Designing a nanobody against a ripening-related protein

An aspartate set in a glycine-rich loop is the most distinctive residue of this site on putative ripening-related protein 6 from Cryptomeria japonica. The target sequence, which may be one domain of the protein, is: MMMTMCTSASERRGRLTVNSFEKGGDGGGPSACDGHFHSNKEHWVALPPPTFHHNSNCFRKVKISARGKSTVATVIDECAKPCKDDIVDASESVWKALGVHPGSNDFGLMPITWHFIS

The starting nanobody is: QVQLQESGGGLVQAGGSLTLSCAVSGLTFSTTDSGWFRQAPGKEREFVAAITSRGSFTYYTDSVKGRFTISRDNAKNTVFLQMNSLKPEDTAVYYCAAGRPRKGFSGRLEDEYDYWGQGTQVTVSS

Structure prediction before any mutation:
Amino acid sequence: MMMTMCTSASERRGRLTVNSFEKGGDGGGPSACDGHFHSNKEHWVALPPPTFHHNSNCFRKVKISARGKSTVATVIDECAKPCKDDIVDASESVWKALGVHPGSNDFGLMPITWHFIS
Amino acid sequence: QVQLQESGGGLVQAGGSLTLSCAVSGLTFSTTDSGWFRQAPGKEREFVAAITSRGSFTYYTDSVKGRFTISRDNAKNTVFLQMNSLKPEDTAVYYCAAGRPRKGFSGRLEDEYDYWGQGTQVTVSS
């Protein structure tokens, strides 16, 4: 029996921002991946062009880590320019899963590490 | 021509309150993110508060949380900063800023804003 070792994904450094993926929110139009709006109660991210890679990374999962916590989110949209290249633009539910609530010092901009897991 | 005009600054005693206003013209205000920054003498300009175009998110620097409230009235093309429990450390020129629509807005970074007001002086005496 042969043991197969998984290669680890590349760990990336970035900054987490907050986005609304819902209709009528501050996030603009529907998802670049599927043309729909999505609930902010689910774990979504929008990625800037270098990491969104012309929709090729749509629906992939990312693991996001900060402050000793981690969570998994789904790539659902592009964070188009002038979005900075190191941004991961996440729903409020991702922030809550990382232990950061509205009104917290870090809410809306914090350092993270992250990588694709699927 | 885009114009941001602050008003409401002045002299106030410690513990007092002021409301700053920023009238925005020359933009589609309902799609504009807005912020307040301040600059004390001899210091670099620093972030105070920000609000997204529809008000879904607000952001504050630590030293003003619980004392300052940012708000907007899109019908009046105006951003407000309600400043309560003022301290001498709040003495500064306060600048209104506005940015074109963008994703990944944090509110905290000066390069997220395309337009700036001339500033209004707030002086808090002991």

All structures and binding effects here are computed predictions, not measurements. Residues are numbered sequentially along each chain, without an antibody numbering scheme. Every substitution is in the binder and is judged against the best design so far, initially the starting nanobody.

Problem. Binder Arg54, in CDR2, touches target Gly24 and Asp26, hydrogen bonding to the Gly24 backbone and, through its own backbone, to Asp26. Does R54T gain or lose predicted affinity?

Solution. It gains predicted affinity and is carried forward. Thr54 gives up Gly24 but adds a side-chain hydrogen bond to Asp26, while binder Ser56 stops bonding to that aspartate. A short hydroxyl side chain seems well placed to meet the carboxylate.

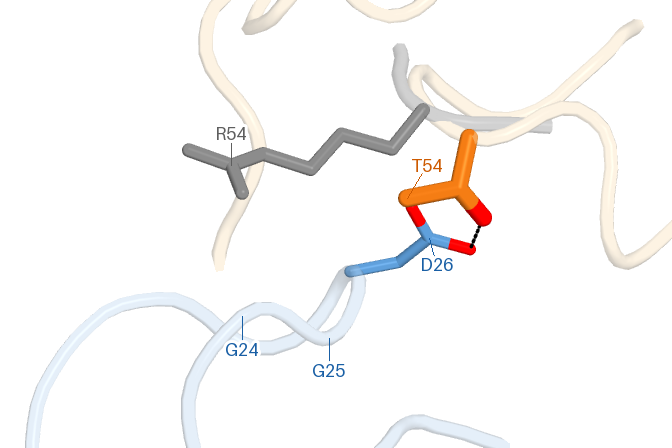
R54T beside target Gly24, Gly25 and Asp26, with the old side chain gray, the new one orange and the target's residues blue. Only one of the repeated predictions is pictured each time, with dashes for its possible hydrogen bonds; the text goes by what most predictions agree on, which may be fewer bonds.

Problem. In binder CDR2, Ser53 hydrogen bonds to target Asp26, and Phe57 rests against target Val18, Glu92 and Phe107. Is S53A+F57Y predicted to bind more or less avidly?

Solution. More avidly, by prediction, so both substitutions stay. Ala53 bonds to Asp26 through its backbone. Tyr57 keeps the ring's contacts, reaches target Pro102 and hydrogen bonds to Glu92. Tyrosine plausibly suits a greasy patch with an acidic rim, though neither substitution can be credited alone.

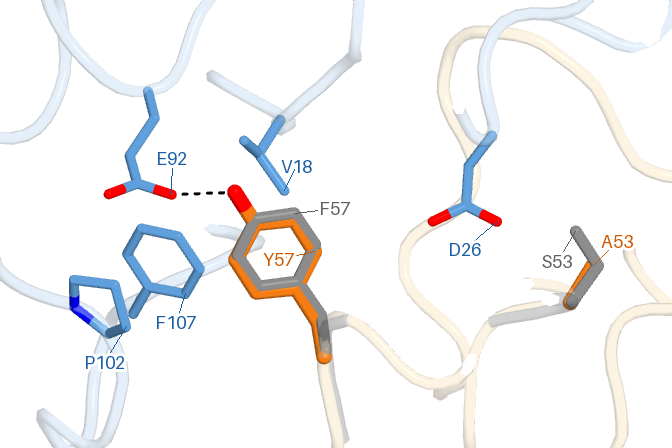
S53A+F57Y with target Val18, Asp26, Glu92, Pro102 and Phe107.

Problem. Binder Arg108, in CDR3, hydrogen bonds to the backbone of target Phe107 and lies against Leu109. How would you characterise the predicted outcome of R108W?

Solution. Predicted binding is severely impaired, and the substitution is dropped. The variant cannot be placed reliably on the target, so its contacts are unknown. A rigid indole probably cannot copy arginine's flexible reach to the backbone.

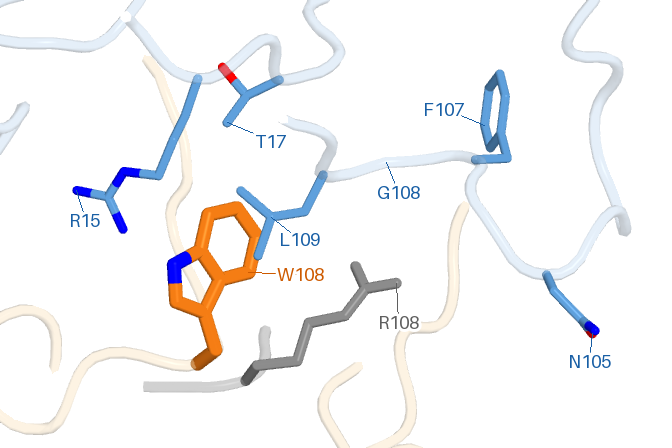
R108W with target Arg15, Thr17, Asn105, Phe107, Gly108 and Leu109.

Problem. Binder Asp33, in CDR1, sits near target Asp26, which carries the same charge. Where does D33N stand against the best design so far in predicted binding?

Solution. It comes out ahead in the prediction and becomes the best design so far. Asn33 makes no lasting contact with the target, so the likely benefit is relief of charge repulsion with little change in shape. Elsewhere, binder Lys103 now touches target Asn19, and binder Arg108 bonds to the backbone of target Asn105.

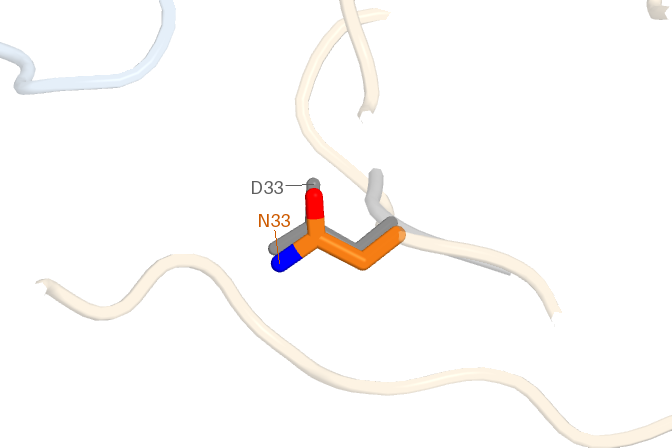
D33N, with no target residue close enough to be drawn.

Problem. Binder Ser106, in CDR3, sits against target Leu109. What happens to predicted binding with S106R?

Solution. It gets much weaker in the model, and serine stays. No trustworthy arrangement of the complex emerges. Arginine may be too large here, and it would bring positive charge toward target Arg15.

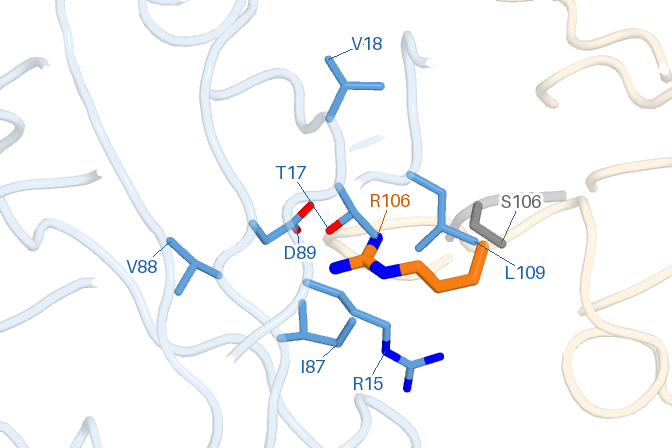
S106R, laid onto the earlier design's pose, with target Arg15, Thr17, Val18, Ile87, Asp89 and Leu109.

Problem. Binder Thr54 touches target Gly25 and Asp26, bonding to the aspartate through both backbone and side chain. Is T54R likely to strengthen binding?

Solution. No, it is predicted to weaken it, so threonine stays. Arg54 bonds to the target Gly24 backbone again and binder Ser56 bonds to Asp26, but threonine's side-chain bond is gone. Arginine forms no salt bridge with Asp26, which suggests that placement matters more here than opposite charge.

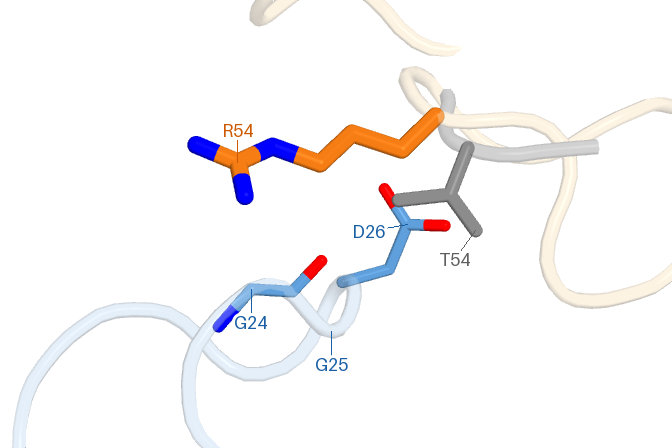
T54R with target Gly24, Gly25 and Asp26.

Problem. Binder Thr52, in CDR2, touches and hydrogen bonds to target Asp26. Binder Gly104, in CDR3, bonds through its backbone to target Asp89. Does T52I+G104R gain or lose predicted affinity?

Solution. It loses a great deal of predicted affinity and is discarded. Its position on the target is too uncertain to read contacts from. Isoleucine lacks the hydroxyl and arginine adds bulk where there was none, so either or both could be responsible.

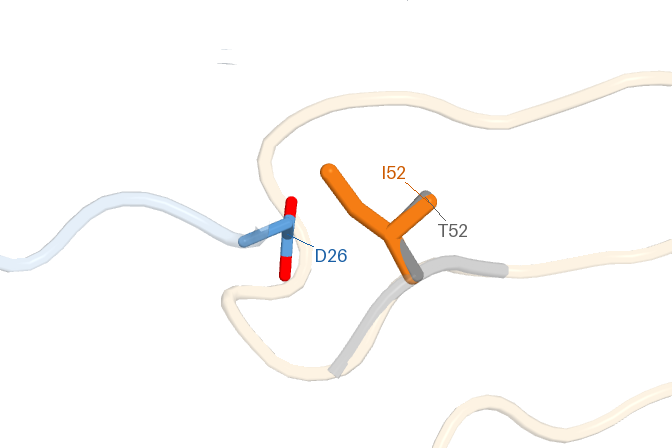
T52I, laid onto the earlier design's pose, beside target Asp26.

Problem. Consider binder Gly104 alone, with its backbone bond to target Asp89. Is G104K predicted to bind more or less avidly?

Solution. Far less avidly, the model says, and glycine is kept. Again there is no dependable binding geometry. Lysine might seem a natural partner for Asp89, but the backbone's close approach probably leaves little room for a side chain.

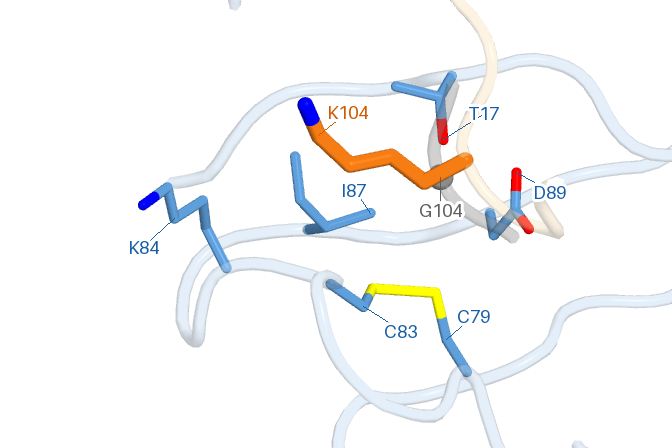
G104K with target Thr17, Cys79, Cys83, Lys84, Ile87 and Asp89.

Problem. Binder Ser56, in CDR2, only grazes target Asp26. Binder Lys103, in CDR3, forms a salt bridge with target Asp77, bonds to the Gly27 backbone and touches Asn19 and Cys79. How would you characterise the predicted outcome of S56Y+K103H?

Solution. Predicted binding is greatly impaired, and neither substitution is kept. Tyr56 merely brushes Asp26 and Glu92. His103 retains Cys79 and bonds to the target Glu78 backbone, but loses lysine's other partners. The missing salt bridge is a plausible cause, since histidine is shorter and mostly neutral, although Tyr56 may contribute.

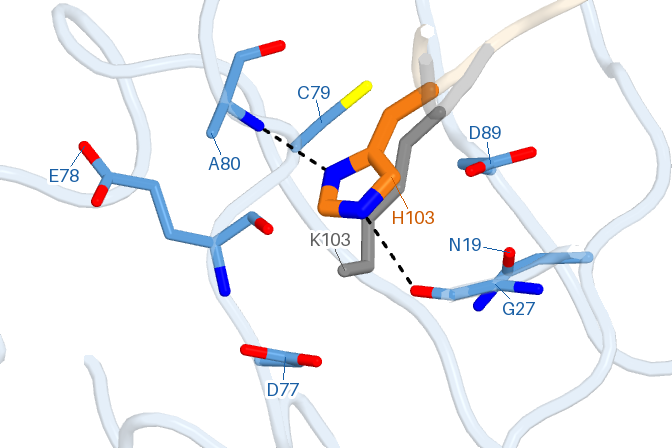
K103H with target Asn19, Gly27, Asp77, Glu78, Cys79 and Asp89.

Problem. Binder Thr52 hydrogen bonds to target Asp26, and binder Ser106 meets target Leu109. Where does T52N+S106L stand in predicted binding?

Solution. It is predicted to fall far behind the best design so far and is set aside. Leu106 adds contacts with target Arg15, Lys84 and Ile87, but the binder shifts. Asn52 hardly reaches Asp26, and binder Ala53 and Thr54 lose their backbone bonds to it. Leucine may push the binder out of register, or asparagine may fail to anchor it; this pair cannot tell us which.

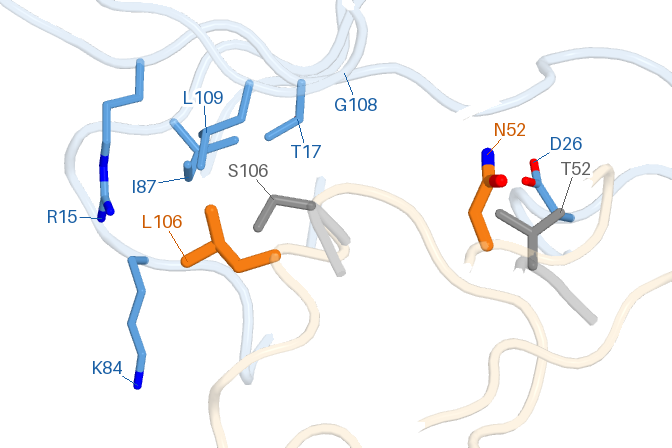
T52N+S106L with target Arg15, Thr17, Asp26, Lys84, Ile87 and Leu109.

Problem. Binder Tyr59, in CDR2, lies against target Phe107 and Gly108. What happens to predicted binding with Y59V?

Solution. Computed binding becomes much weaker, so tyrosine remains. Val59 scarcely reaches Phe107, and binder Tyr57 loses its hold on target Glu92. Valine probably cannot cover the surface that a broad, flat ring does.

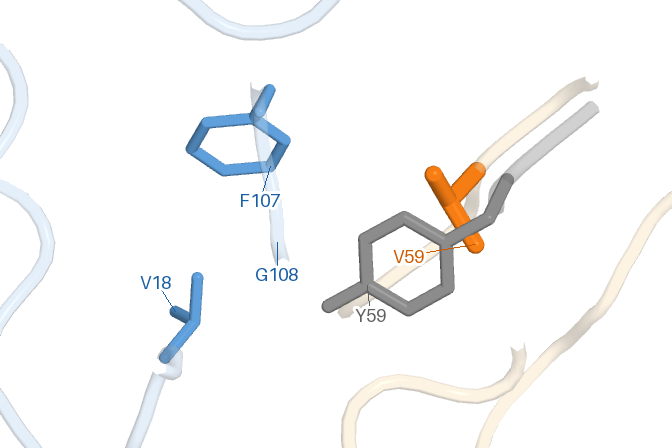
Y59V with target Val18, Phe107 and Gly108.

Problem. In binder CDR3, Phe105 lightly brushes target Thr17, Val18 and Gly108, while Ser106 touches target Leu109. Is F105H+S106A likely to strengthen binding?

Solution. No, weaker binding is predicted, and the pair is dropped. His105 and Ala106 touch the same target residues as before, so the contacts do not explain the loss.

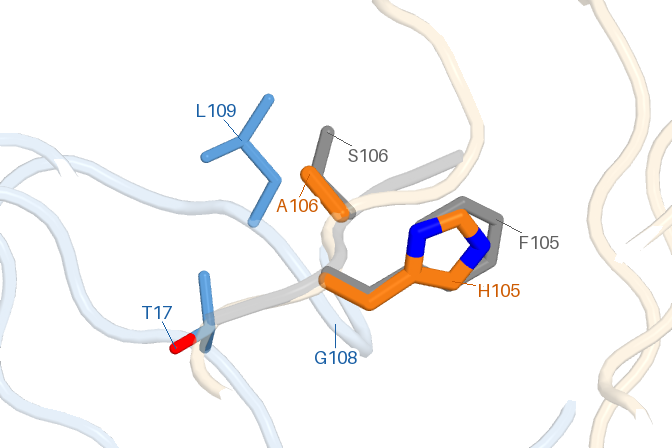
F105H+S106A with target Thr17, Gly108 and Leu109.

Problem. Binder Asp111, in CDR3, forms a salt bridge with target Lys84. Does D111W gain or lose predicted affinity?

Solution. It loses predicted affinity, and aspartate stays. Trp111 leans on Lys84 but cannot pair with its charge, and that contact apparently does not make up for the salt bridge.

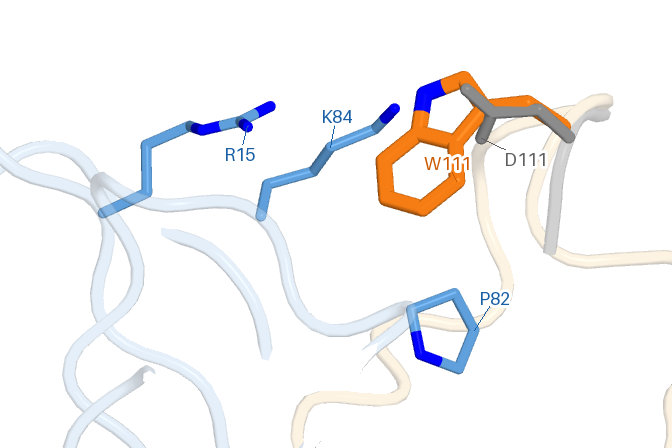
D111W with target Arg15, Pro82 and Lys84.

Problem. Return to binder Tyr59 and its contacts with target Phe107 and Gly108. Is Y59R predicted to bind more or less avidly?

Solution. Much less avidly, by prediction, and it is not adopted. Arg59 only skims both residues, and binder Lys103 trades target Asn19 and Gly27 for a bond to the Glu78 backbone. Length evidently does not replace the aromatic ring.

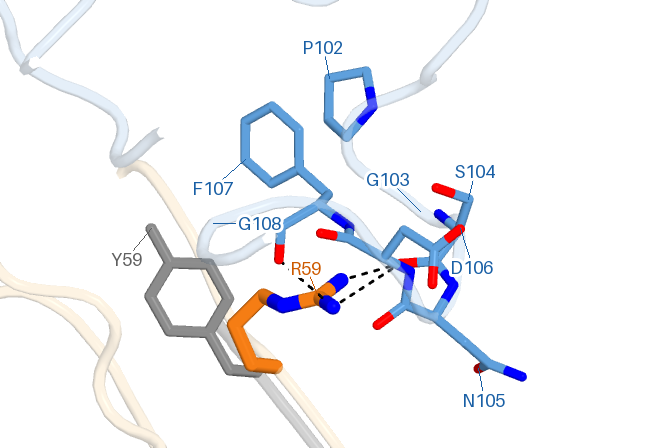
Y59R with the target stretch from Pro102 to Gly108.

Problem. Binder Tyr59 covers target Phe107 and Gly108, while binder Arg102, in CDR3, touches target Pro82 and bonds to its backbone. How would you characterise the predicted outcome of Y59M+R102L?

Solution. Modelled binding is strongly impaired, so both substitutions are left behind. Met59 makes only glancing contact with target Val18, Phe107 and Gly108. Leu102 still touches Pro82 but loses the hydrogen bond. The result fits a need for the ring at binder position 59, though the blame cannot be divided.

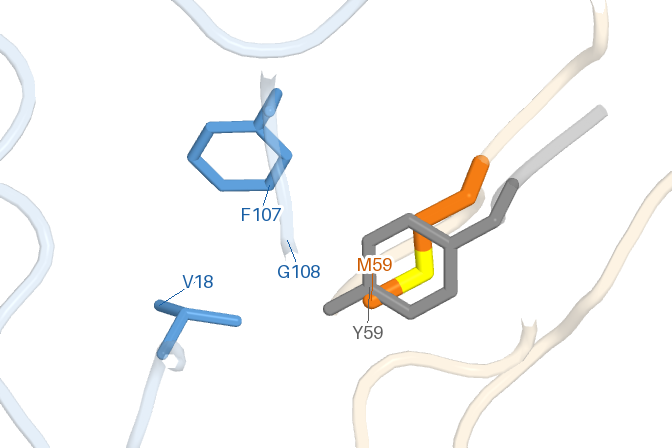
Y59M with target Val18, Phe107 and Gly108.

Problem. Binder Thr54 touches target Gly25 and bonds to Asp26, and binder Asp111 pairs with target Lys84. Where does T54R+D111E stand in predicted binding?

Solution. It is predicted to trail the best design so far and is not kept. Glu111 preserves the salt bridge and also rests against Lys84, while Arg54 again lacks threonine's side-chain bond to Asp26. Since T54R lowers predicted binding by itself, it may account for the loss, leaving the effect of glutamate unsettled.

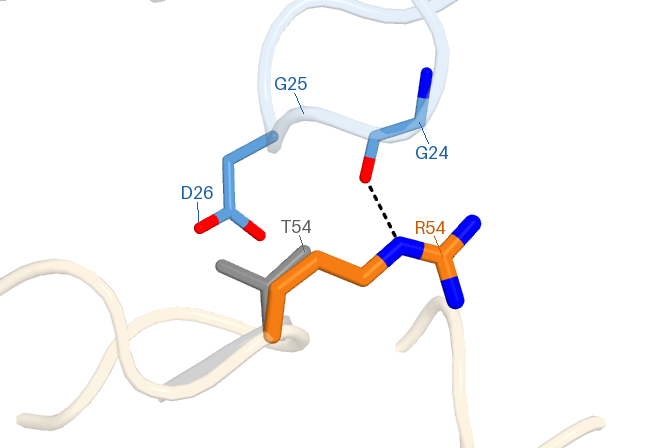
T54R with target Gly24, Gly25 and Asp26.

Problem. Binder Gly104 meets target Asp89 through a backbone hydrogen bond. What happens to predicted binding with G104V?

Solution. Predicted binding gets far weaker, and glycine stays. Val104 touches target Thr17, Cys79, Cys83 and Asp89, but the backbone bond disappears, and CDR2 loses some of its grip on target Gly25 and Asp26. As with lysine and arginine, a side chain here probably prevents the binder from seating closely.

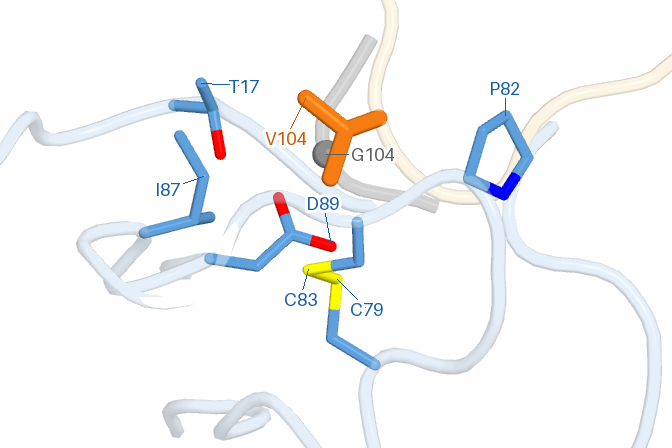
G104V with target Thr17, Cys79, Pro82, Cys83, Ile87 and Asp89.

The best design overall carries D33N+S53A+R54T+F57Y. It is predicted to bind far better than the starting nanobody, and its interface is modelled with confidence. Its sequence is: QVQLQESGGGLVQAGGSLTLSCAVSGLTFSTTNSGWFRQAPGKEREFVAAITATGSYTYYTDSVKGRFTISRDNAKNTVFLQMNSLKPEDTAVYYCAAGRPRKGFSGRLEDEYDYWGQGTQVTVSS

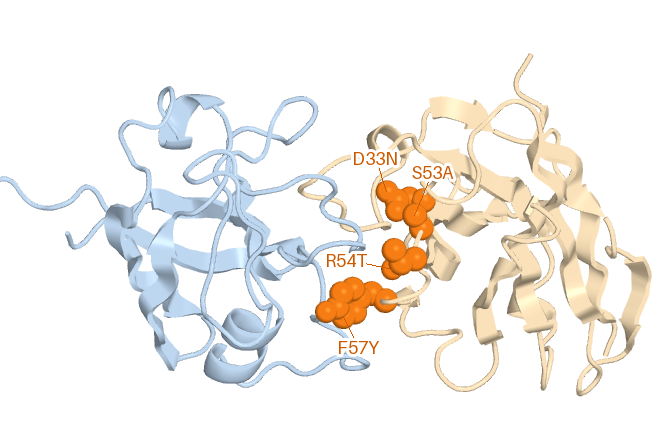
The whole final complex, with the target pale blue, the binder pale orange and the side chains that differ from the start as orange spheres.

What does this target want from a binder? Around target Asp26, the predictions favor short hydrogen-bond donors: binder Thr52 and Thr54, helped by the backbone of Ala53, with neutral Asn33 nearby. On the patch around target Phe107, they favor aromatic rings: binder Tyr59, and Tyr57, which also bonds to target Glu92 but is only tested together with Ala53.

In CDR3, the predictions favor glycine at 104, serine at 106, arginine at 108 to reach the target backbone, and an acid at 111 facing target Lys84. Binder Lys103 pairs with target Asp77 and binder Arg102 bonds to target Pro82; both look worth keeping, though neither is changed alone. Framework Asp62 and Lys65 bond to target Asn105 and remain untested.

The predictions argue against a negative charge at binder position 33, arginine at 54, losing the ring at 59, tryptophan at 108 or 111, and added bulk at 104 or 106, even when that bulk makes new contacts.